# Tuning a nanobody against PurS

Our target was the phosphoribosylformylglycinamidine synthase subunit PurS, from Synergistales.

The target sequence: MLRHVHVFVQLKEGVLDIQGKTVANSLVSLGHDSLGSAKVGKYIQLWIEADSAAGARKEAEQMCDDLLVNPIIEQYRIEVEGE

The starting nanobody, numbered sequentially along its chain: QVQLQESGGGLVQAGGSLRLSCAASAATFSIRWMGWYRQAPGKERAAAAAASSRGRTVAADSVKGRFTISRDNAKNTVYLQMNSLKPEDTAVYYCAAWPSSGRENDYWGQGTQVTVSS

Backbone model:
């Protein structure tokens, strides 16, 4: 069964988010003075052949370890459809 | 519960080399990532390098090309080979481990001092 998996990747606390800072500065320049800060991350969708949601989650975690996430500067959250 | 023990720190002249080791004990599970952070006097702890149980390595830009991380999964041990050391590498180096899931707290060693003299 092909399972839809959502991976949300963001920078850890204390890591400089250059893109978030640029976005925030630009929005303030456009008149959004109430904006305090912005953070920019990655949203990755995966469709994984798996017999269970738990199996799909485990495979997605391995994909994060193997490629999708740099654990010294990033953190992630995984959601599996139908879990 | 995971316990981490660092070794290999010490005093070295600039341009020299050191090799740090960190062994994990009491682990009842596979440790996905092991790595090193460092904290220089008056600064926040910063990531240096990490190695996965599957052979991937990552390193901070400040140490790329000079530091090499390796890992022996059978011994639950990670090594940091530090070459071309500079005075700015002077710090307490902490071993860290990430467990088999992203939901568990990180584990930390007590730290080992590395001092690089000019």
């Amino acid at each position: 069964m092909l399972r839809h998996v959502h991976v949300f990747v963001q920078l850890k606390e204390g890591v400089l988010d250059i893109q978030g800072k640029t976005v925030a500065n630009s929005l303030v320049s456009l008149g959004h003075d109430s904006l305090g800060s912005a953070k920019v991350g990655k949203y990755i969708q995966l469709w994984i052949e798996a017999d269970s949601a738990a199996g799909a989650r485990k495979e997605a975690e391995q994909m994060c370890d193997d490629l999708l996430v740099n654990p010294i500067i990033e953190q992630y959250r995984i959601e599996v459809e139908g879990e | 519960q995971v316990q981490l023990q660092e070794s290999g720190g010490g005093l070295v002249q600039a341009g020299g080399s050191l090799r740090l080791s960190c062994a994990a004990s009491a682990a009842t599970f596979s440790i996905r990532w092991m790595g090193w952070y460092r904290q220089a006097p008056g600064k926040e702890r910063a990531a240096a390098a990490a190695a996965s149980s599957r052979g991937r390595t990552v390193a901070a830009d400040s140490v790329k090309g000079r530091f090499t991380i390796s890992r022996d999964n059978a011994k639950n041990t990670v090594y940091l080979q530090m070459n071309s050391l500079k005075p700015e590498d002077t710090a307490v180096y902490y071993c860290a481990a990430w467990p088999s899931s992203g939901r568990e707290n990180d584990y930390w060693g007590q730290g080992t001092q590395v001092t690089v003299s000019s």

Every structure and outcome here came from computation, and none was confirmed by experiment.

## 1. R56V/S100R

We began with the starting nanobody as the baseline. Its R56, in CDR2, hydrogen-bonded to the backbone of target D65 and V69 and lay against D66 and L67. Its S100, in CDR3, had no stable contact.

The mutant was predicted to lower affinity sharply. No reliable bound structure emerged, so there were no new contacts to inspect. Valine cannot donate arginine's hydrogen bonds, a plausible cause, though S100R may have contributed.

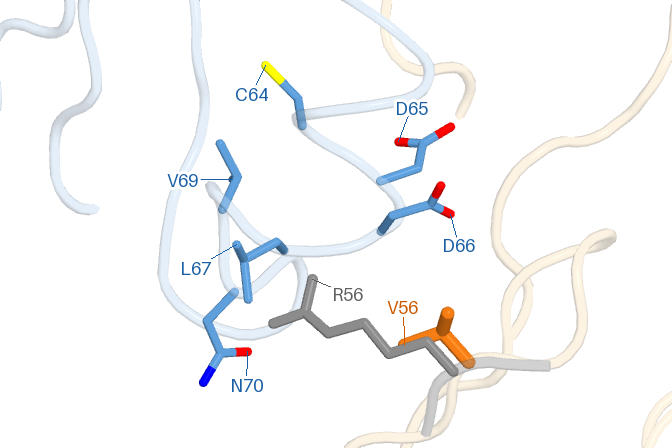
R56V near target D65, D66 and V69, with the old side chain gray, the new one orange and target residues blue. In every panel, a dashed line is a polar contact in that particular model; a bond that most other predictions lack is treated as absent in the text.

## 2. R56E/V58T

This mutant reversed the charge at binder position 56 and put a hydroxyl at 58, where valine had rested on target N70, P71 and I72.

Following these changes, the binder was expected to hold the target far less tightly, and its placement became uncertain. Glutamate was probably unwelcome beside the target's acidic D65 and D66.

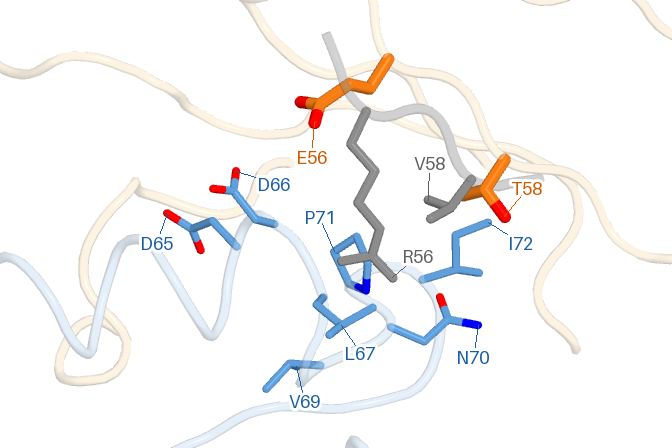
R56E and V58T beside target D65, D66, P71 and I72.

## 3. V58Y/R103I

Here binder V58, against target N70 through I72, grew into a tyrosine, while R103, a CDR3 residue with no regular partner, became isoleucine.

The bottom line was much poorer predicted binding. Without a trustworthy complex, the contacts offered no explanation, and neither change could be blamed alone.

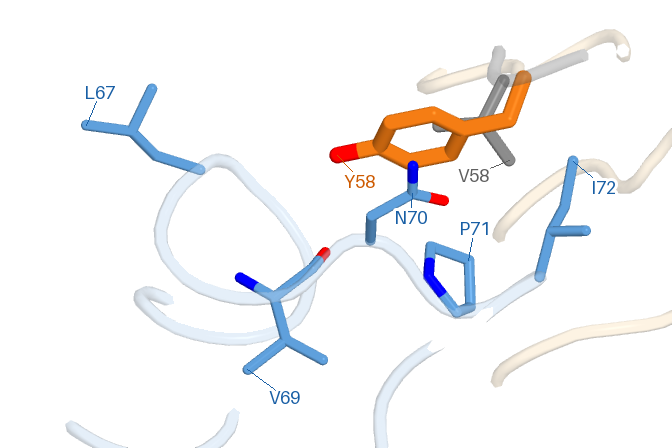
V58Y beside target N70, P71 and I72.

## 4. R54Y/A59D

Both changes fell in the binder's CDR2. R54 had leaned on target D66 and formed a salt bridge with it, while A59 only grazed target I72.

The mutant showed greatly reduced binding in the prediction, with no dependable docking arrangement. Removing a positive charge and adding a negative one probably suited this acidic site poorly.

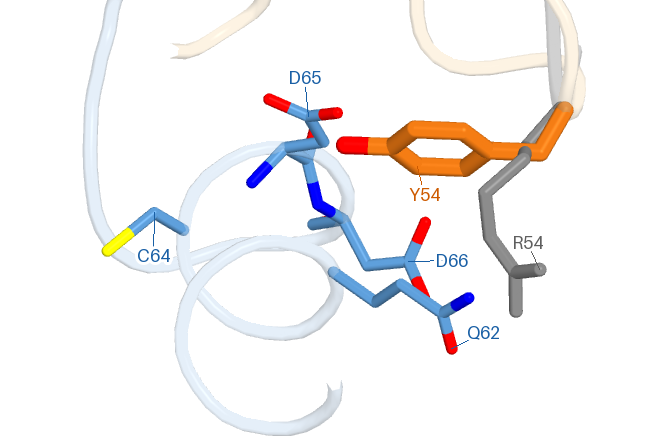
R54Y, laid onto the baseline's pose, near target Q62, D65 and D66.

## 5. R56K/S100P

Lysine kept the charge of binder R56, which had bonded to the backbone of target D65 and V69. Proline replaced the unengaged S100.

With these changes made, predicted recognition deteriorated severely, and the binder found no convincing position. Perhaps charge alone could not replace arginine's broad, hydrogen-bonding guanidinium group, or perhaps proline distorted CDR3.

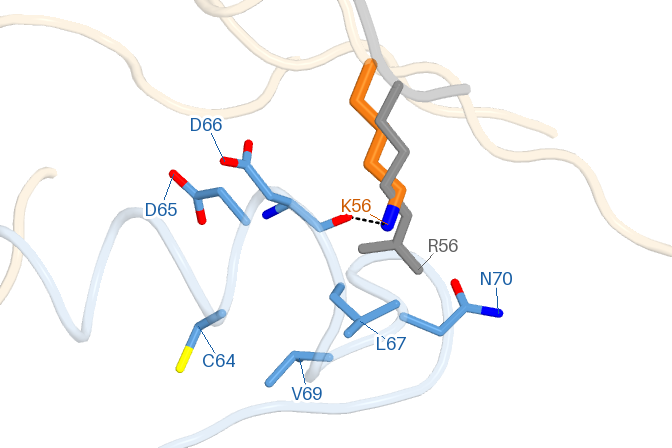
R56K near target D65, D66 and V69.

## 6. R32P/V58M

In CDR1, binder R32 had made a salt bridge to target D65 and a hydrogen bond to Y76. It became proline, while binder V58, over target P71 and its neighbours, became methionine.

The mutant was modelled to associate far less readily than the baseline, and its contacts could not be assigned. Proline offers neither of arginine's interactions and restricts the backbone, which may explain the loss.

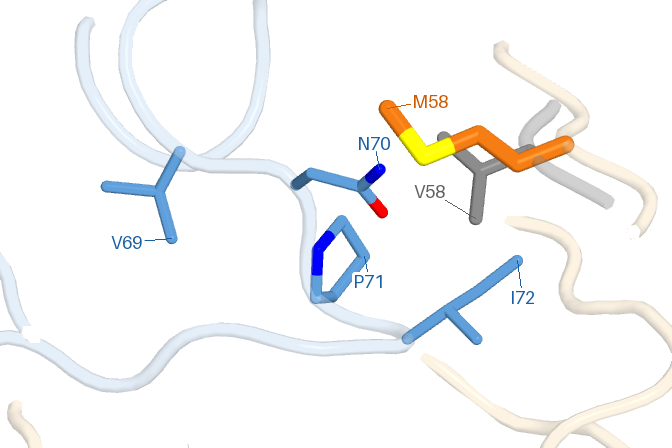
V58M beside target N70, P71 and I72.

## 7. R32S/V58S

The same binder positions now both became serine, shortening the side chains that had reached target D65 and Y76, and N70 through I72.

This pair was classed as strongly lowering predicted affinity, again without a credible complex. Serine was probably too small to do either job, though the two effects could not be separated.

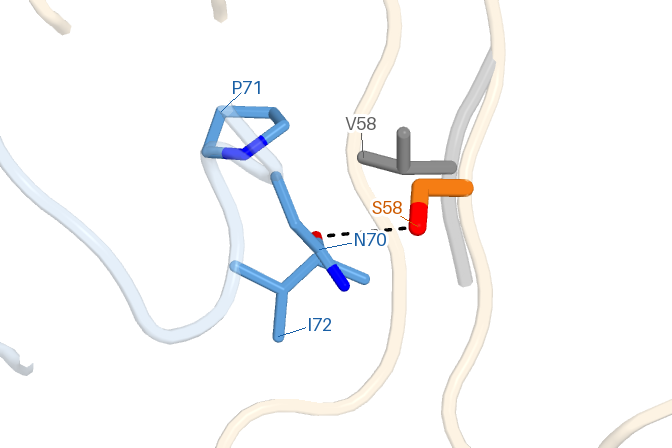
V58S beside target N70, P71 and I72.

## 8. R56Q/S100A

Glutamine offered a neutral hydrogen-bond donor in place of binder R56, the partner of the target's D65 and V69 backbone. The uninvolved S100 became alanine.

After these changes, the binder was predicted to bind less tightly. Q56 kept the bond to D65 and added one to D66, but missed V69. The backbone of binder A100 bonded to target Y76, binder Y37 reached K12 and I72, and binder W98 met P71. Meanwhile R32 lost its bond to target Y76, and R54 and V58 lost some packing. The gains apparently did not repay the losses.

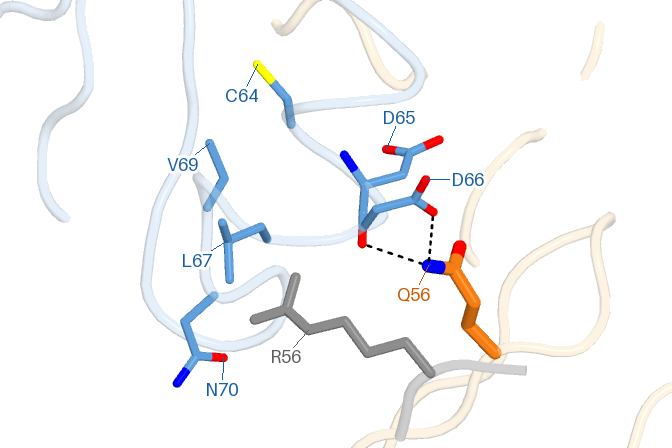
R56Q near target D65, D66 and V69.

## 9. W33M/V58S

Binder W33, in CDR1, had hydrogen-bonded to target D65 and covered both D65 and P71. It became methionine, and V58, also touching P71, became serine.

The upshot was far poorer computed binding, with no well-defined complex. Shrinking both side chains around target P71 probably cost packing, and methionine cannot supply the indole's hydrogen bond. The starting design remained our baseline.

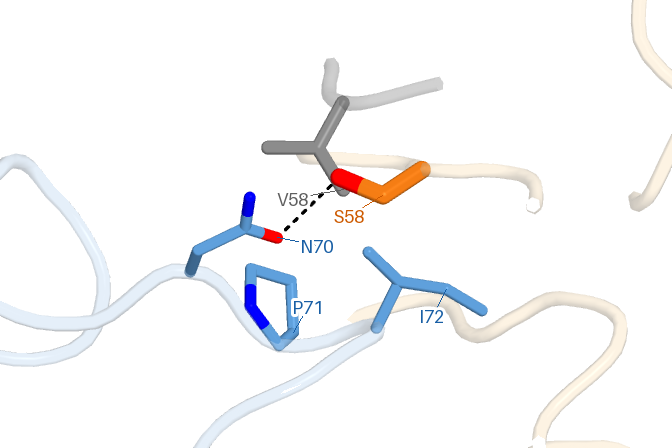
V58S next to target N70, P71 and I72.

## 10. P99N/R103G

Neither P99 nor R103, both in the binder's CDR3, had held a consistent contact with the target. They became asparagine and glycine.

This mutant showed improved predicted binding and became the baseline. N99 still had no lasting contact, and G103 merely brushed target K12 and Q75. The gains lay nearby: binder W98 settled on target P71, and binder S101 made a backbone-to-backbone hydrogen bond with target Y76. Removing a proline and adding a glycine may together have freed the loop to fit.

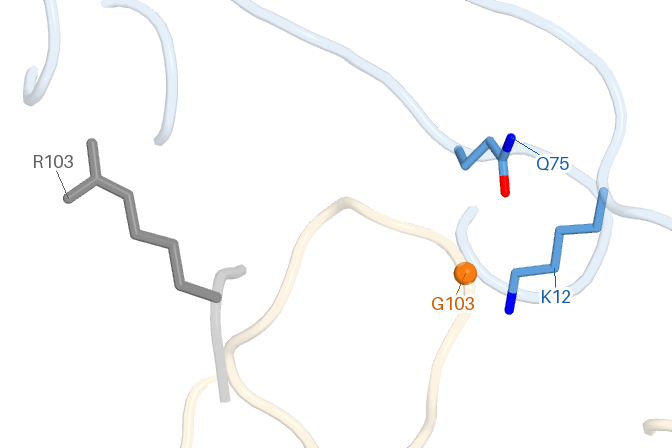
R103G near target K12 and Q75, with the old binder laid onto the new pose.

## 11. V58Y/G102I

On that baseline, tyrosine replaced binder V58, which had covered target N70, P71 and I72. Isoleucine replaced G102, which had hardly reached target Q75.

With both in place, predicted recognition improved, and we carried them forward as the new baseline. Y58 touched only I72, but I102 lay across target Q10, Q75 and Y76 and paired its backbone with that of Y76. Binder S100 took over from S101 in backbone pairing with Y76. Binder R54 gained a hydrogen bond to target Q62, and W98 one to the backbone of P71.

CDR3 had apparently lined up along a target strand, a geometry that suits β-branched isoleucine. V58Y had also appeared in mutant 3, so its company evidently mattered, but neither change was tested alone.

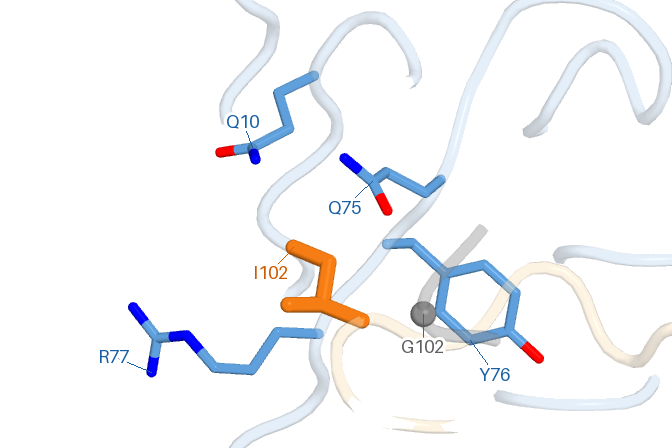
G102I beside target Q10, Q75, Y76 and R77.

## 12. Y58V/I102T

Next, binder Y58, on target I72, returned to valine, and I102, on target Q10, Q75 and Y76, became threonine.

Following this, the binder was expected to bind less tightly than the baseline. V58 recovered its earlier contacts, but T102 made no steady ones, and the newly gained hydrogen bonds of binder R54, W98 and S100 disappeared. Threonine is also β-branched, so isoleucine's larger nonpolar surface may have mattered, as may the tyrosine.

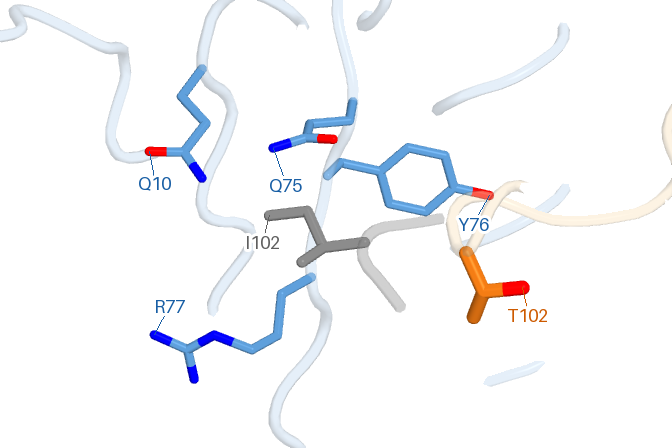
I102T beside target Q10, Q75, Y76 and R77.

## 13. Y58T/S100I

This mutant exchanged binder Y58, against target I72, for threonine. S100, now lying on target Y76 and paired with its backbone, became isoleucine.

The verdict was much poorer predicted binding. Yet T58 still touched I72, and I100 kept the backbone bond while adding packing on target V69 and P71. These contacts did not explain the drop, a reminder that touching more residues need not help.

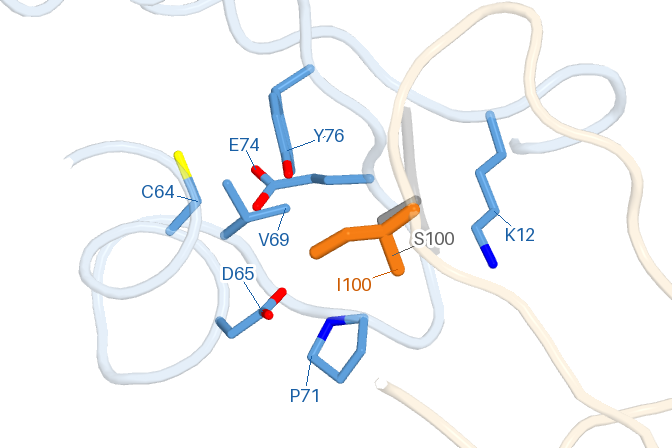
S100I among target V69, P71 and Y76.

## 14. Y58R/S100D

The same binder residues, partners of target I72 and Y76 respectively, now received opposite charges.

The mutant showed heavily reduced binding in the model. R58 bonded to the backbone of target D65 and V69, while binder R56 lost its bond to D65 and formed a salt bridge with D66. Binder R54 lost its bond to target Q62, and D100 sat close to target D65. Repulsion between those aspartates and competition between the arginines were both plausible costs, apparently outweighing new bonds from binder Y37.

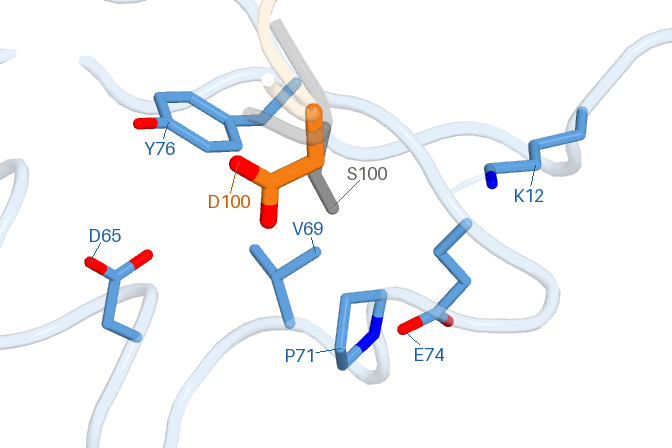
S100D near target D65, P71 and Y76.

## 15. R56L/S100V

Two polar binder residues turned hydrophobic here: R56, which had bonded to the backbone of target D65 and V69, and S100, which had paired with Y76.

Once that was done, predicted recognition deteriorated badly. L56 only leaned on target D66, and binder W33 lost its packing on D65. V100 kept its backbone bond and reached target P71 and Q75, but the added packing probably could not replace arginine's hydrogen bonds.

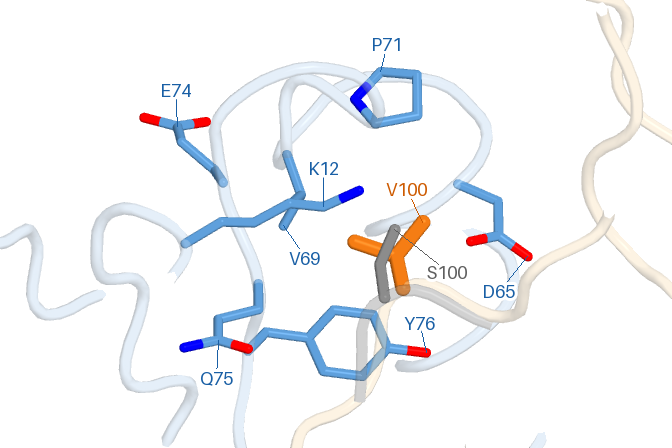
S100V among target P71, Q75 and Y76.

## 16. R54L/S101P

Binder R54 had held target Q62 by a hydrogen bond and D66 by a salt bridge. It became leucine, and S101, only skimming target Y76, became proline.

This binder was computed to associate much less readily than the baseline and could not be placed with confidence. As in mutant 4, losing the salt bridge was a likely cause, although proline could also have disturbed CDR3's backbone pairing.

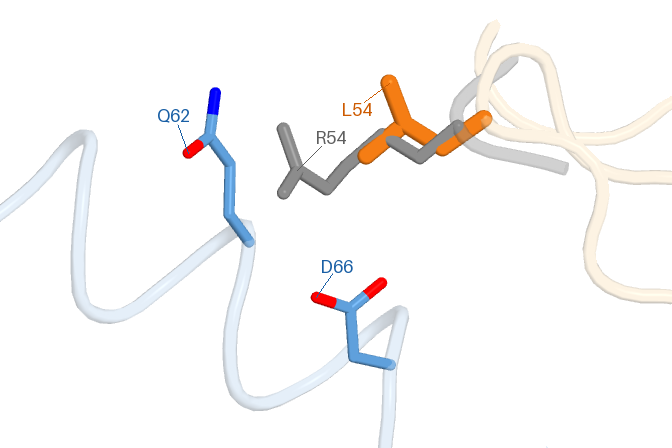
R54L beside target Q62 and D66.

## 17. R56F/S100D

Phenylalanine now replaced binder R56, the donor to the target's D65 and V69 backbone, and aspartate replaced S100 beside target Y76.

The combination was predicted to cut affinity steeply. F56 rested on target D66 without those hydrogen bonds, and D100, though still paired with Y76, again approached target D65. Both suspected liabilities had appeared before, and either could have dominated.

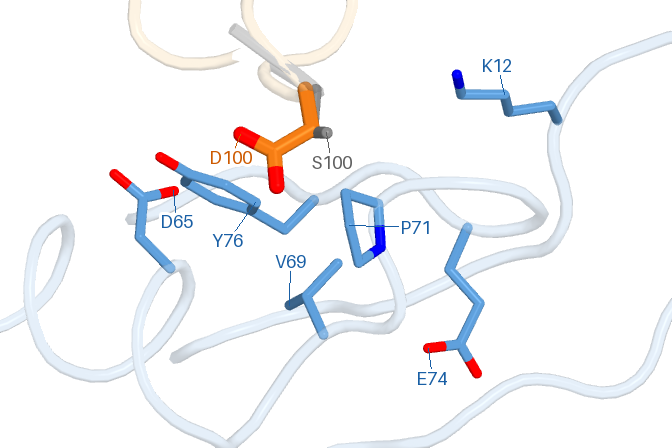
S100D with target D65, V69 and Y76.

## 18. W33N/S100N

Asparagine went into both binder positions, replacing W33, which had engaged target D65 and P71, and S100, which had lain on Y76.

After these changes, the binder was expected to bind less tightly, so the baseline stood. N100 added hydrogen bonds to the backbone of target P71 and E74, but N33 scarcely reached P71. Binder R32 and R54 also lost their bonds to target Y76 and Q62. Losing the large indole probably outweighed whatever N100 offered.

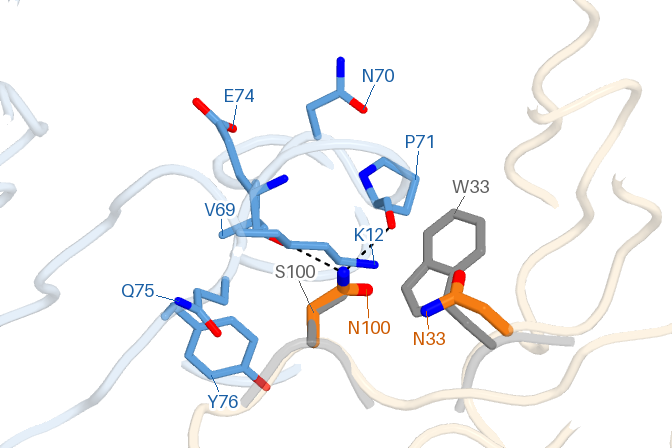
W33N and S100N near target P71, E74 and Y76.

## What this target wanted

The best design was mutant 11, carrying V58Y/P99N/G102I/R103G. It was predicted to bind far better than the start, with a confidently modelled interface.

Its sequence: QVQLQESGGGLVQAGGSLRLSCAASAATFSIRWMGWYRQAPGKERAAAAAASSRGRTYAADSVKGRFTISRDNAKNTVYLQMNSLKPEDTAVYYCAAWNSSIGENDYWGQGTQVTVSS

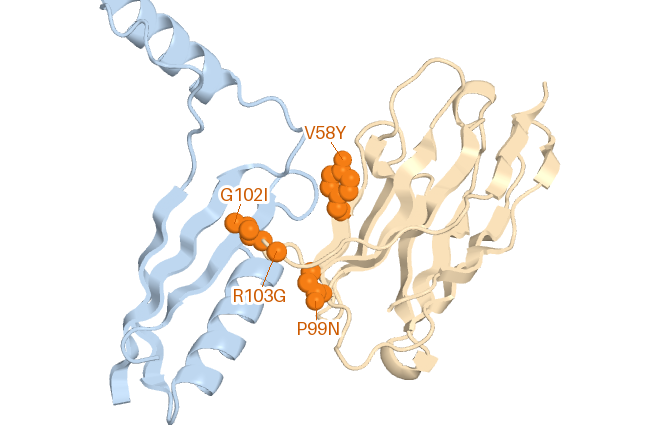
The final complex, with the target pale blue, the binder pale orange and side chains that differ from the start as orange spheres.

The predictions favored arginines around the target's acidic helix. Binder R32 formed salt bridges with target E61 and D65, R54 engaged Q62 and D66, and R56 bonded to the backbone of D65 and V69. Every mutant that replaced one of them fared worse, even the one with lysine.

They also favored aromatic and nonpolar cover for the adjoining target loop, with binder W33 and W98 on P71, and Y58 and framework A47 on I72. In CDR3, the preferred arrangement paired the backbones of a small S100 and a hydrophobic I102 with target Y76, perhaps helped by the freedom of N99 and G103.

The predictions argued against acidic side chains near target D65 and D66, against shrinking binder W33, and against trading hydrogen bonds for extra packing. Because changes always came in pairs, these preferences at single positions remained inferences.